# Shaping a nanobody against a beta-galactosidase C-terminal domain-containing protein

The target was a beta-galactosidase C-terminal domain-containing protein from Planctomycetota.

Target sequence: MIEEGTWAWLEIGESDLFAGPLPESVACSAFANRELYLVLANYGQAPASVETSGKYVPVAEPSAAGATRWDLEARSLRILRRCDV

Starting nanobody, numbered sequentially along the chain: QVQLVESGGGLVQAGGSLKVSCAASGRPLSSYVTAWFRQAPGKEREFVSGIRSKGRTHYADSVKGRFTISRDNTKNTVSLQMDSLKPEDTAVYYCAAGLLAPGGIFRESEMAYWGQGTQVTVSS

Backbone model:
């Protein structure tokens, strides 16, 4: 049984979840319970890249190697799960 | 999965100082947000101080200027130095760890791991 997590909208520059500021066109939403999930959305017309402080895997590819660098196509969305905790 | 054990509690005179420590095993505390909460008899547990994974610190208004939170990544410990103690600081002090503290706000419901607590008693 999974306990309900906390939904939060992260403001750029106050988050410990990223190595630096998010690109202007990228927004992050986070959901945490026993797992931490990030929803990264690129609302821009051009690709963007994001560096996370910890390692994540895409929820759609749970067997993938954990990574810290995430490329986001224009007008795209990725859902990631923290895997190094 | 991190296990937390508090130590350092005891009896101290008002105006005195005491340091409580939280030792973690299993995972590095630098991957978590860590906070101290306290619960006095008959009261709800309340936030005291927190430290985010990158090291930024936060304090409840009632302890600002008197309490200092710190983390030692080599020993995998978080400590709370408590100076100028008052009888109203008497409580069980709990160490807690979680994955997220949005805006620097450490909510009890977001702390996934808890120690068993250490008693601090401040006599007049």
């Amino acid at each position: 049984m999974i306990e309900e997590g906390t939904w939060a909208w992260l403001e750029i520059g106050e988050s410990d979840l990223f190595a630096g500021p998010l690109p202007e066109s990228v927004a992050c939403s986070a959901f945490a319970n026993r797992e931490l999930y990030l929803v990264l959305a690129n609302y821009g017309q051009a690709p963007a890249s994001v560096e996370t402080s910890g390692k994540y895997v895409p929820v759609a590819e749970p067997s993938a190697a954990g990574a810290t660098r995430w490329d986001l196509e224009a007008r795209s969305l990725r859902i990631l799960r923290r895997c190094d905790v | 999965q991190v296990q937390l054990v508090e130590s350092g509690g005891g009896l101290v005179q008002a105006g005195g100082s005491l340091k409580v420590s939280c030792a973690a095993s299993g995972r590095p505390l630098s991957s978590y947000v860590t906070a101290w909460f306290r619960q006095a008899p008959g009261k709800e547990r309340e936030f005291v101080s927190g430290i985010r994974s990158k090291g930024r610190t936060h304090y409840a208004d009632s302890v600002k200027g008197r309490f200092t939170i710190s983390r030692d990544n080599t020993k995998n410990t978080v400590s709370l130095q408590m100076d100028s103690l008052k009888p109203e600081d008497t409580a069980v002090y709990y160490c807690a760890a979680g994955l997220l503290a949005p805006g620097g706000i450490f909510r009890e419901s977001e702390m996934a791991y808890w120690g068993q607590g250490t008693q601090v008693t401040v006599s007049s």

Structures and binding outcomes alike are in silico predictions, not measurements.

## CDR1 and CDR3 at the target's C-terminal end

In trial 1, the predicted binding call for R27W, in the nanobody's CDR1, was a loss. Arg27 had rested against target Val85, and with tryptophan there the complex could not be modelled reliably. A rigid indole may have fitted this site less well than a flexible, charged chain. The starting design remained the current lead.

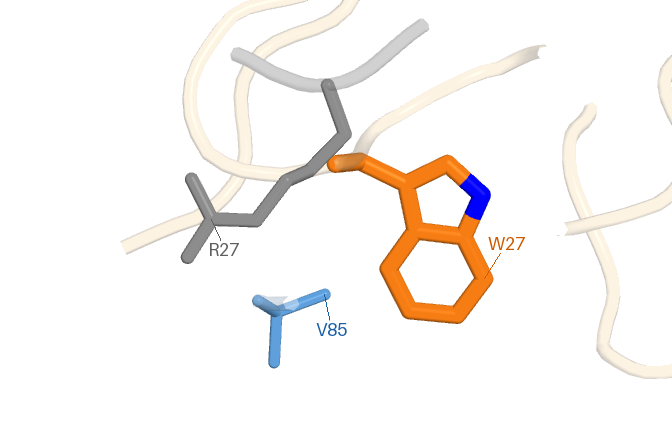
R27W beside target Val85, with the old side chain gray, the new one orange and the target blue. Only one of the repeated predictions is pictured each time, with dashes for its possible hydrogen bonds; the text follows the consensus of the predictions, so the two can differ.

Trial 2 introduced L99W and L100A in CDR3, and what followed was an improvement in predicted binding. Trp99 kept the leucine's contacts with target Glu35, Leu36 and Val85, reached target Ala32, and hydrogen-bonded to the backbone of target Asn33. The smaller Ala100 gave up target Ala30 and Ala32 but kept target Leu17. The nanobody shifted, bringing its Pro102 to target Glu11 and its Glu110 to target Leu10. Trimming one side chain may have made room for its enlarged neighbour, although neither swap was tested alone. Both were carried forward.

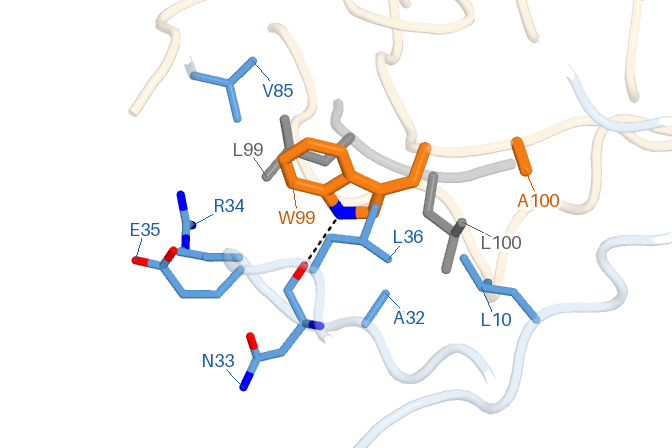
L99W and L100A with target Leu10, Ala32 through Leu36, and Val85.

## CDR2 around target Asp16, and the neighbouring CDR1

Engineered into the current lead in trial 3, S53Q tightened predicted binding. The nanobody's Ser53 had hydrogen-bonded to target Asp16. Gln53 bonded to that residue through its backbone and also lay against it, as Arg52 now did. Farther away, Arg27 traded a hydrogen bond to target Val85 for a salt bridge with target Glu35, and Trp99 reached target Arg82. The longer polar side chain may have seated the loop better. The swap was kept.

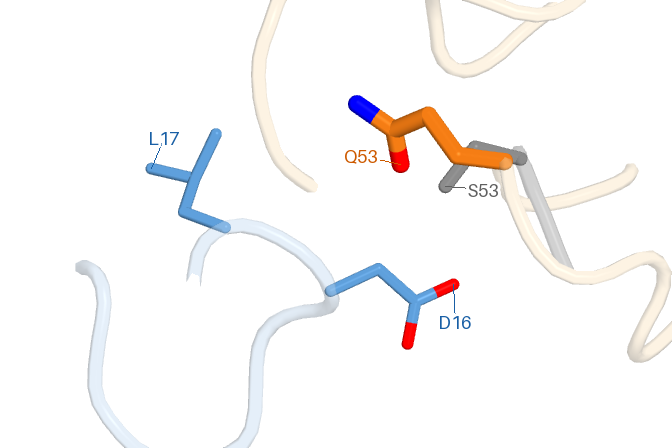
S53Q beside target Asp16 and Leu17.

As a result of R52Y in trial 4, much predicted affinity was lost. The nanobody's Arg52 had formed a salt bridge with target Asp16 and a hydrogen bond to the backbone of target Glu14. The variant had no dependable bound structure. Tyrosine carries no positive charge, which probably made it a poor partner for this acidic loop.

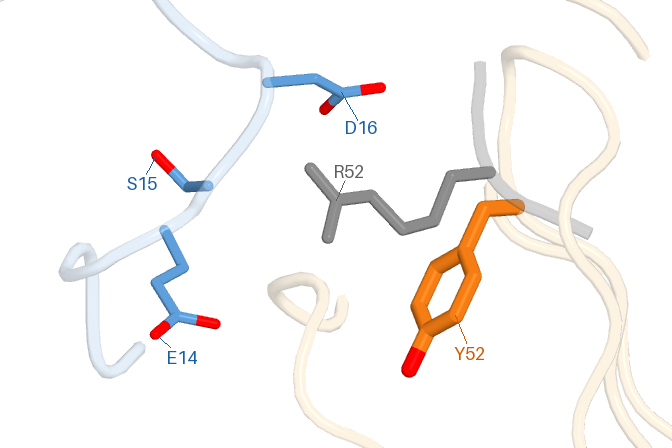
R52Y beside target Glu14, Ser15 and Asp16.

In trial 5, the computed outcome of P28V and S31R for engagement of the target was a large loss. In CDR1, Pro28 had made no lasting contact, and Ser31 had only grazed target Arg82 and Val85. The variant could not be placed with confidence. A new arginine near target Arg82 could have brought crowding or charge repulsion, but this trial did not separate the swaps.

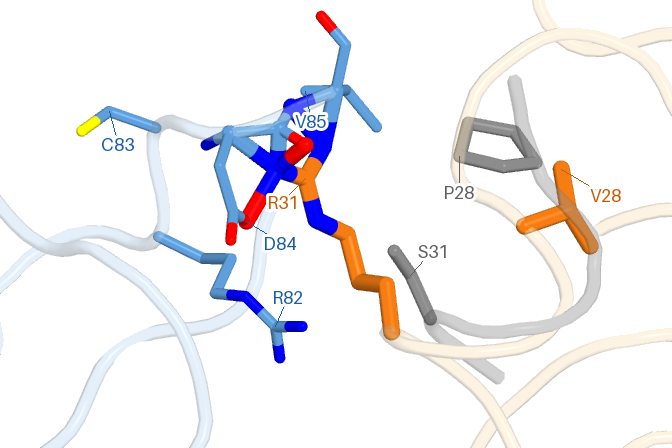
P28V and S31R near target Arg82 through Val85.

Applied to the current lead in trial 6, K54F and R107L strongly disfavored predicted binding. The nanobody's Lys54 had touched target Asp16, bonded to it through the main chain, and hydrogen-bonded to the backbone of target Phe18. Arg107, in CDR3, had no consistent partner. No convincing complex emerged. Removing two positive charges against an acidic target was a plausible cause.

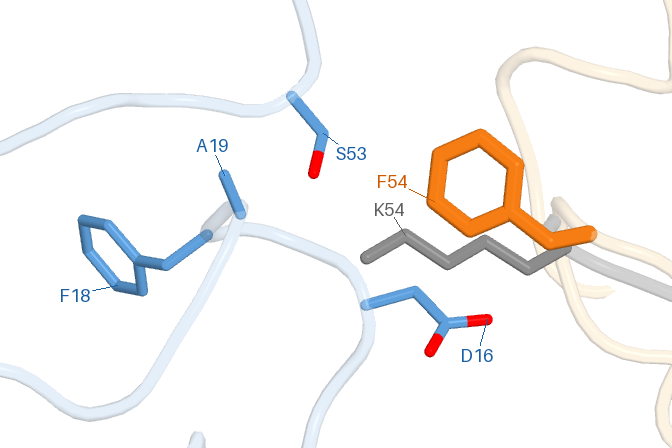
K54F, laid onto the earlier design's pose, near target Asp16, Phe18, Ala19 and Ser53.

The predicted binding call for Q53I in trial 7 was a large loss. Like glutamine, Ile53 lay against target Asp16 and bonded to it through the backbone. Only the contact between the nanobody's Arg27 and target Val85 disappeared, so the contacts did not explain a drop this large. The design from trial 3 remained the current lead.

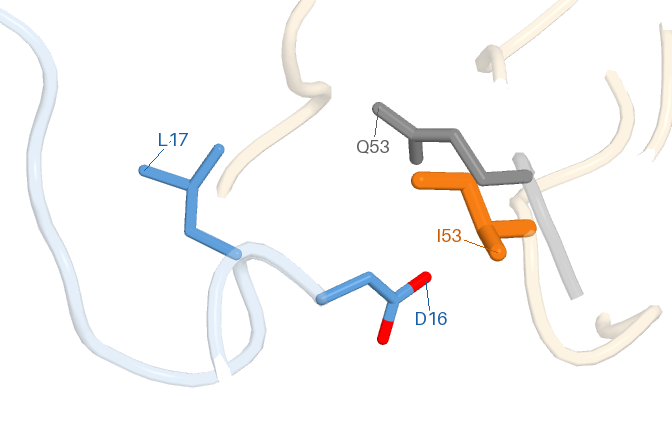
Q53I beside target Asp16 and Leu17.

## The end of CDR3 and target Arg34

Trial 8 introduced P28V and Y113N, and the result was an improvement in predicted binding. The nanobody's Tyr113 had leaned on target Arg34 and hydrogen-bonded to its backbone, whereas Asn113 made no lasting contact. Val28 brushed target Val85, and Ser31 settled against the same residue. A better seating of CDR1 may have outweighed the lost tyrosine contacts, though neither swap could be credited alone. Both entered the current lead. That Val28 was tolerated here pointed to S31R as the likelier problem in trial 5.

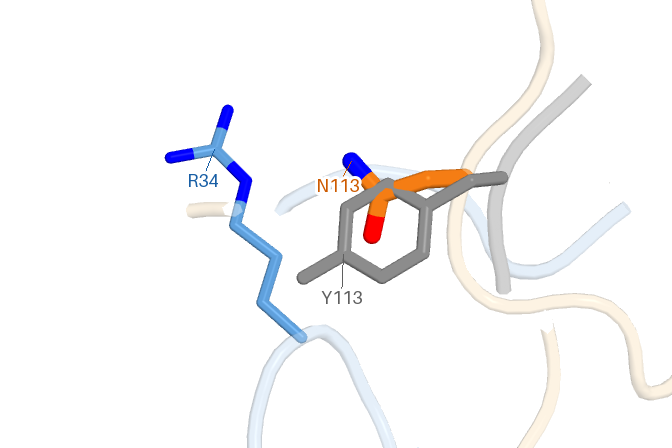
Y113N beside target Arg34.

Built into this new lead in trial 9, R27Y and A112M greatly loosened predicted binding. The nanobody's Arg27 had held target Glu35 by a salt bridge, target Arg34 by a hydrogen bond to its backbone, and target Val85 by packing. Ala112 had skimmed target Ile2, Asn33 and Arg34. The variant's placement was uncertain. Tyrosine could not replace the ion pair, and methionine may have added crowding.

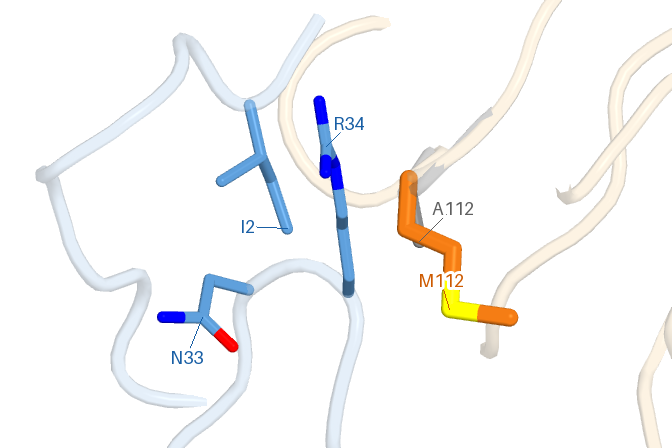
A112M, laid onto the earlier design's pose, near target Ile2, Asn33 and Arg34.

As a result of E110Y and N113W in trial 10, predicted affinity fell sharply. The nanobody's Glu110 had touched only target Leu10. Tyr110 kept that contact, reached target Ala8 and hydrogen-bonded to the backbone of target Trp9, while Trp113 met target Arg34. Other contacts appeared too, but the nanobody's Arg27, Ser31 and Arg52 each lost an interaction. The two rings may have pushed CDR1 and CDR2 out of their preferred positions, so that the added contacts came at a cost.

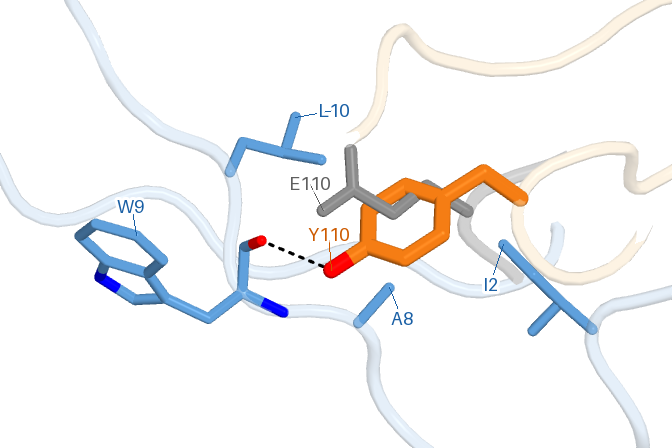
E110Y near target Ile2, Ala8, Trp9 and Leu10.

## CDR3 along the target's N-terminal loop, and position 31 of CDR1

In trial 11, the modelled outcome of A101V for engagement of the target was a loss. Alanine and valine both made only glancing contact with target Glu14. However, the nanobody's Gly103 lost its main-chain hydrogen bond with that residue, and Arg107 lost a salt bridge that it had by then formed with target Glu11. The branched valine probably acted indirectly, by altering the shape of CDR3.

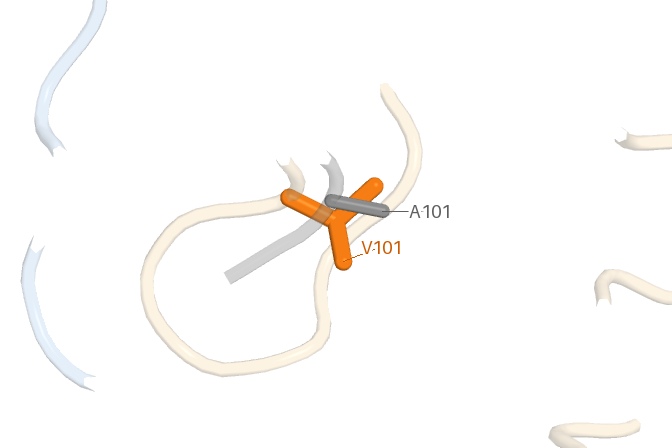
A101V, with no target residue close enough to be drawn.

Applied to the current lead in trial 12, S31R and A101V strongly disfavored predicted binding. The nanobody's Ser31 had hydrogen-bonded to target Arg82. Arg31 bonded instead to the backbone of target Asp84 and stayed against target Val85, while Val101 still only brushed target Glu14. In CDR2, Gln53 and Lys54 lost their backbone bonds to target Asp16. The decline exceeded that of A101V alone, suggesting that the long arginine carried its own penalty.

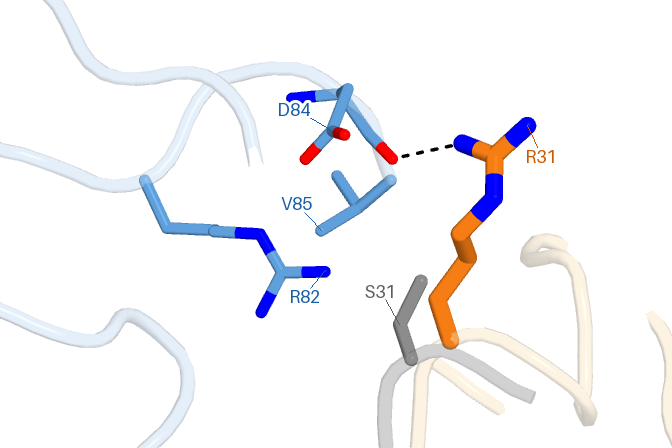
S31R beside target Arg82, Asp84 and Val85.

The predicted binding call for A101V with E110Y in trial 13 was a large loss. The nanobody's Ala101 had lain near target Glu14 and its Glu110 against target Leu10, but no trustworthy contacts could be assigned to their replacements. Again the pair fared worse than A101V alone, implying that tyrosine at 110 added to the harm.

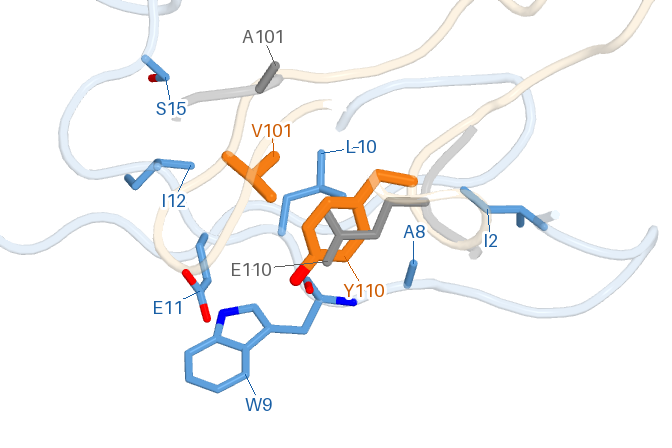
A101V and E110Y, laid onto the earlier design's pose, near target Ile2, Ala8 through Ile12, and Ser15.

Trial 14 introduced S31R with E110Y, and what followed was a steep decline in predicted binding. The swaps replaced the partners of target Arg82 and Leu10, and the nanobody found no well-defined position. Each swap had now fared badly in three different pairings, which cast suspicion on both without isolating either.

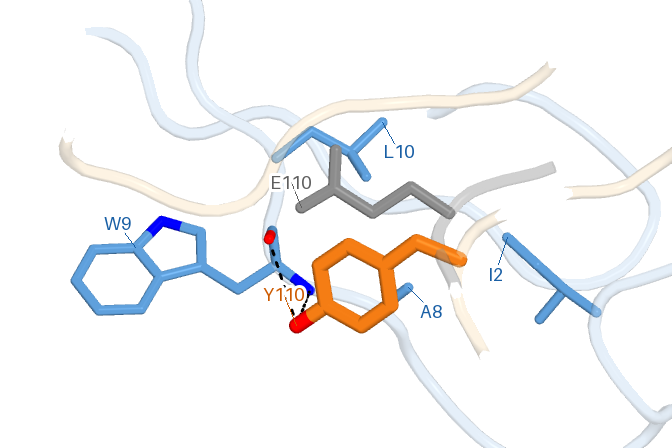
E110Y beside target Ile2 and Ala8 through Leu10.

## Charged and main-chain contacts across the three loops

Engineered into the current lead in trial 15, R27Q and E108Q greatly weakened predicted binding. Gln27 still lay against target Val85 but lacked the arginine's bonds to target Arg34 and Glu35. The nanobody's Glu108 had paired backbone to backbone with target Met1, which Gln108 scarcely reached. Either loss could have mattered, and the result was consistent with position 27 needing charge as well as packing.

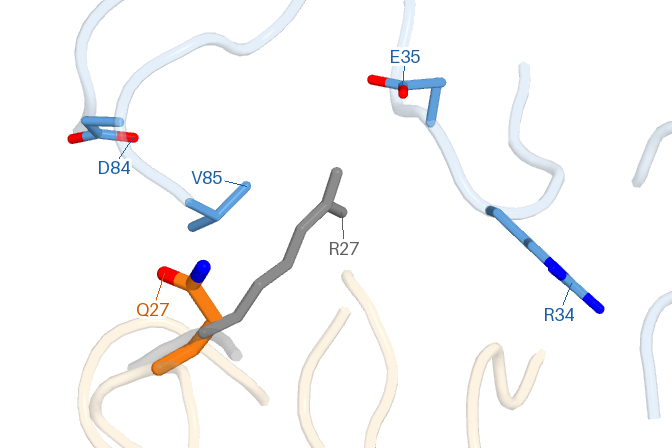
R27Q near target Arg34, Glu35, Asp84 and Val85.

As a result of R52N and A112G in trial 16, predicted affinity was lost. Asn52 hydrogen-bonded to target Asp16, but the arginine's salt bridge and its bond to target Glu14 were gone. The neighbouring Gln53 and Lys54 also lost their backbone bonds to target Asp16. Gly112 kept the alanine's faint contacts, so the visible damage lay in CDR2, although added flexibility from glycine could have contributed. The surviving hydrogen bond may explain why this decline was milder than with R52Y.

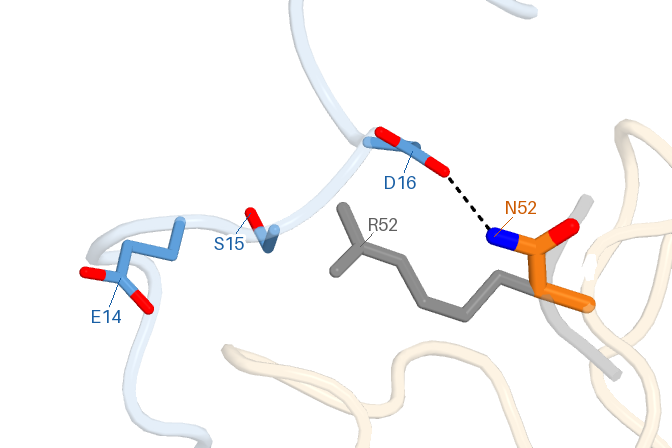
R52N beside target Glu14, Ser15 and Asp16.

## The two flanks of CDR3

In trial 17, the computed outcome of W99H and E110W for engagement of the target was a large loss. The nanobody's Trp99 had spanned target Glu35, Leu36, Arg82 and Val85, and its Glu110 had rested on target Leu10. The variant gave no reliable complex. Histidine may have been too small and polar for the first site, or tryptophan too bulky for the second.

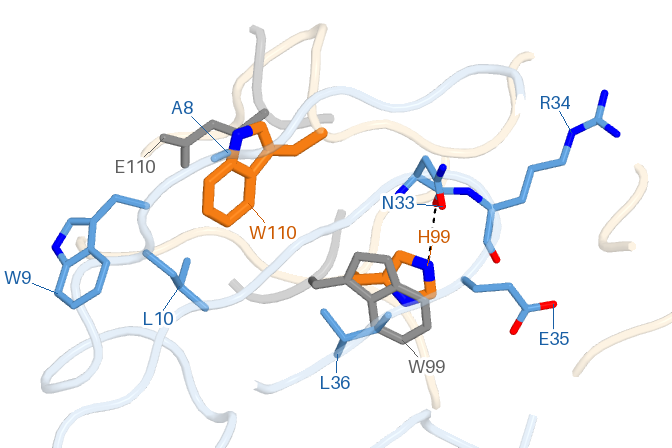
W99H and E110W near target Ala8 through Leu10 and Asn33 through Leu36.

Applied to the current lead in trial 18, E108W and E110I strongly disfavored predicted binding. The two glutamates had contacted target Met1 and Leu10, respectively, and with hydrophobic replacements the binding mode was unresolved. Neither had formed a salt bridge with the target, so the contacts offered no clear explanation, though the glutamates may have supported the shape of CDR3.

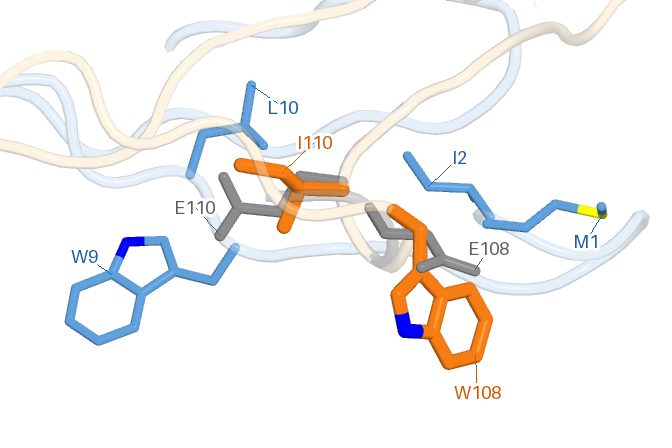
E108W and E110I, laid onto the earlier design's pose, near target Met1, Ile2, Trp9 and Leu10.

## The whole interface

The best design was that of trial 8, carrying P28V, S53Q, L99W, L100A and Y113N. It was predicted to bind far better than the starting nanobody, and its interface was modelled with confidence.

Final sequence: QVQLVESGGGLVQAGGSLKVSCAASGRVLSSYVTAWFRQAPGKEREFVSGIRQKGRTHYADSVKGRFTISRDNTKNTVSLQMDSLKPEDTAVYYCAAGWAAPGGIFRESEMANWGQGTQVTVSS

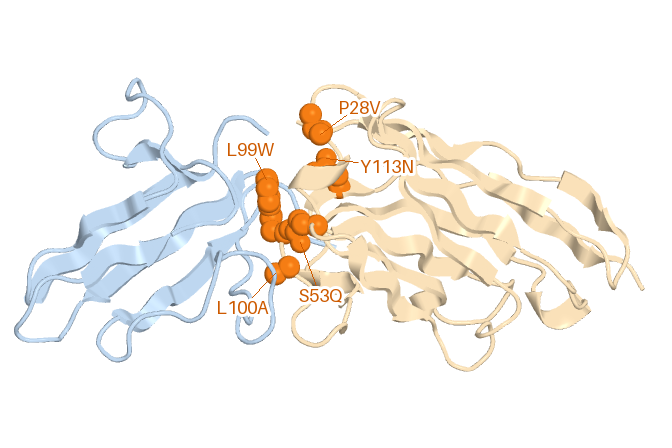
The final complex, with the target pale blue, the nanobody pale orange and the side chains that differ from the start as orange spheres.

The predictions favored a binder that meets this target's acidic residues with positive charge: Arg52 against target Asp16, Arg27 against target Glu35 and, on weaker evidence, Arg107 against target Glu11. Around target Asp16 they preferred glutamine at binder position 53 to serine or isoleucine, with Lys54 alongside. They also favored a large aromatic at binder position 99, paired with a small residue at 100, to cover target Glu35, Leu36, Arg82 and Val85.

Elsewhere on the binder, the predictions favored a small Ser31 facing target Arg82 and a small Ala101 within CDR3. Val28 and Asn113 were favored as a pair. The main chains of the binder's Gly103, Glu108 and Met111 bonded to those of target Glu14, Met1 and Ile2, respectively, so the shape of CDR3 appears worth preserving.

The changes to avoid in the binder, by these predictions, are replacing Arg27 or Arg52 and placing beta-branched residues at 53 or 101. Paired swaps also argued against arginine at 31, a smaller ring at 99, and aromatic or hydrophobic replacements for Lys54, Glu108 and Glu110, even where these added contacts.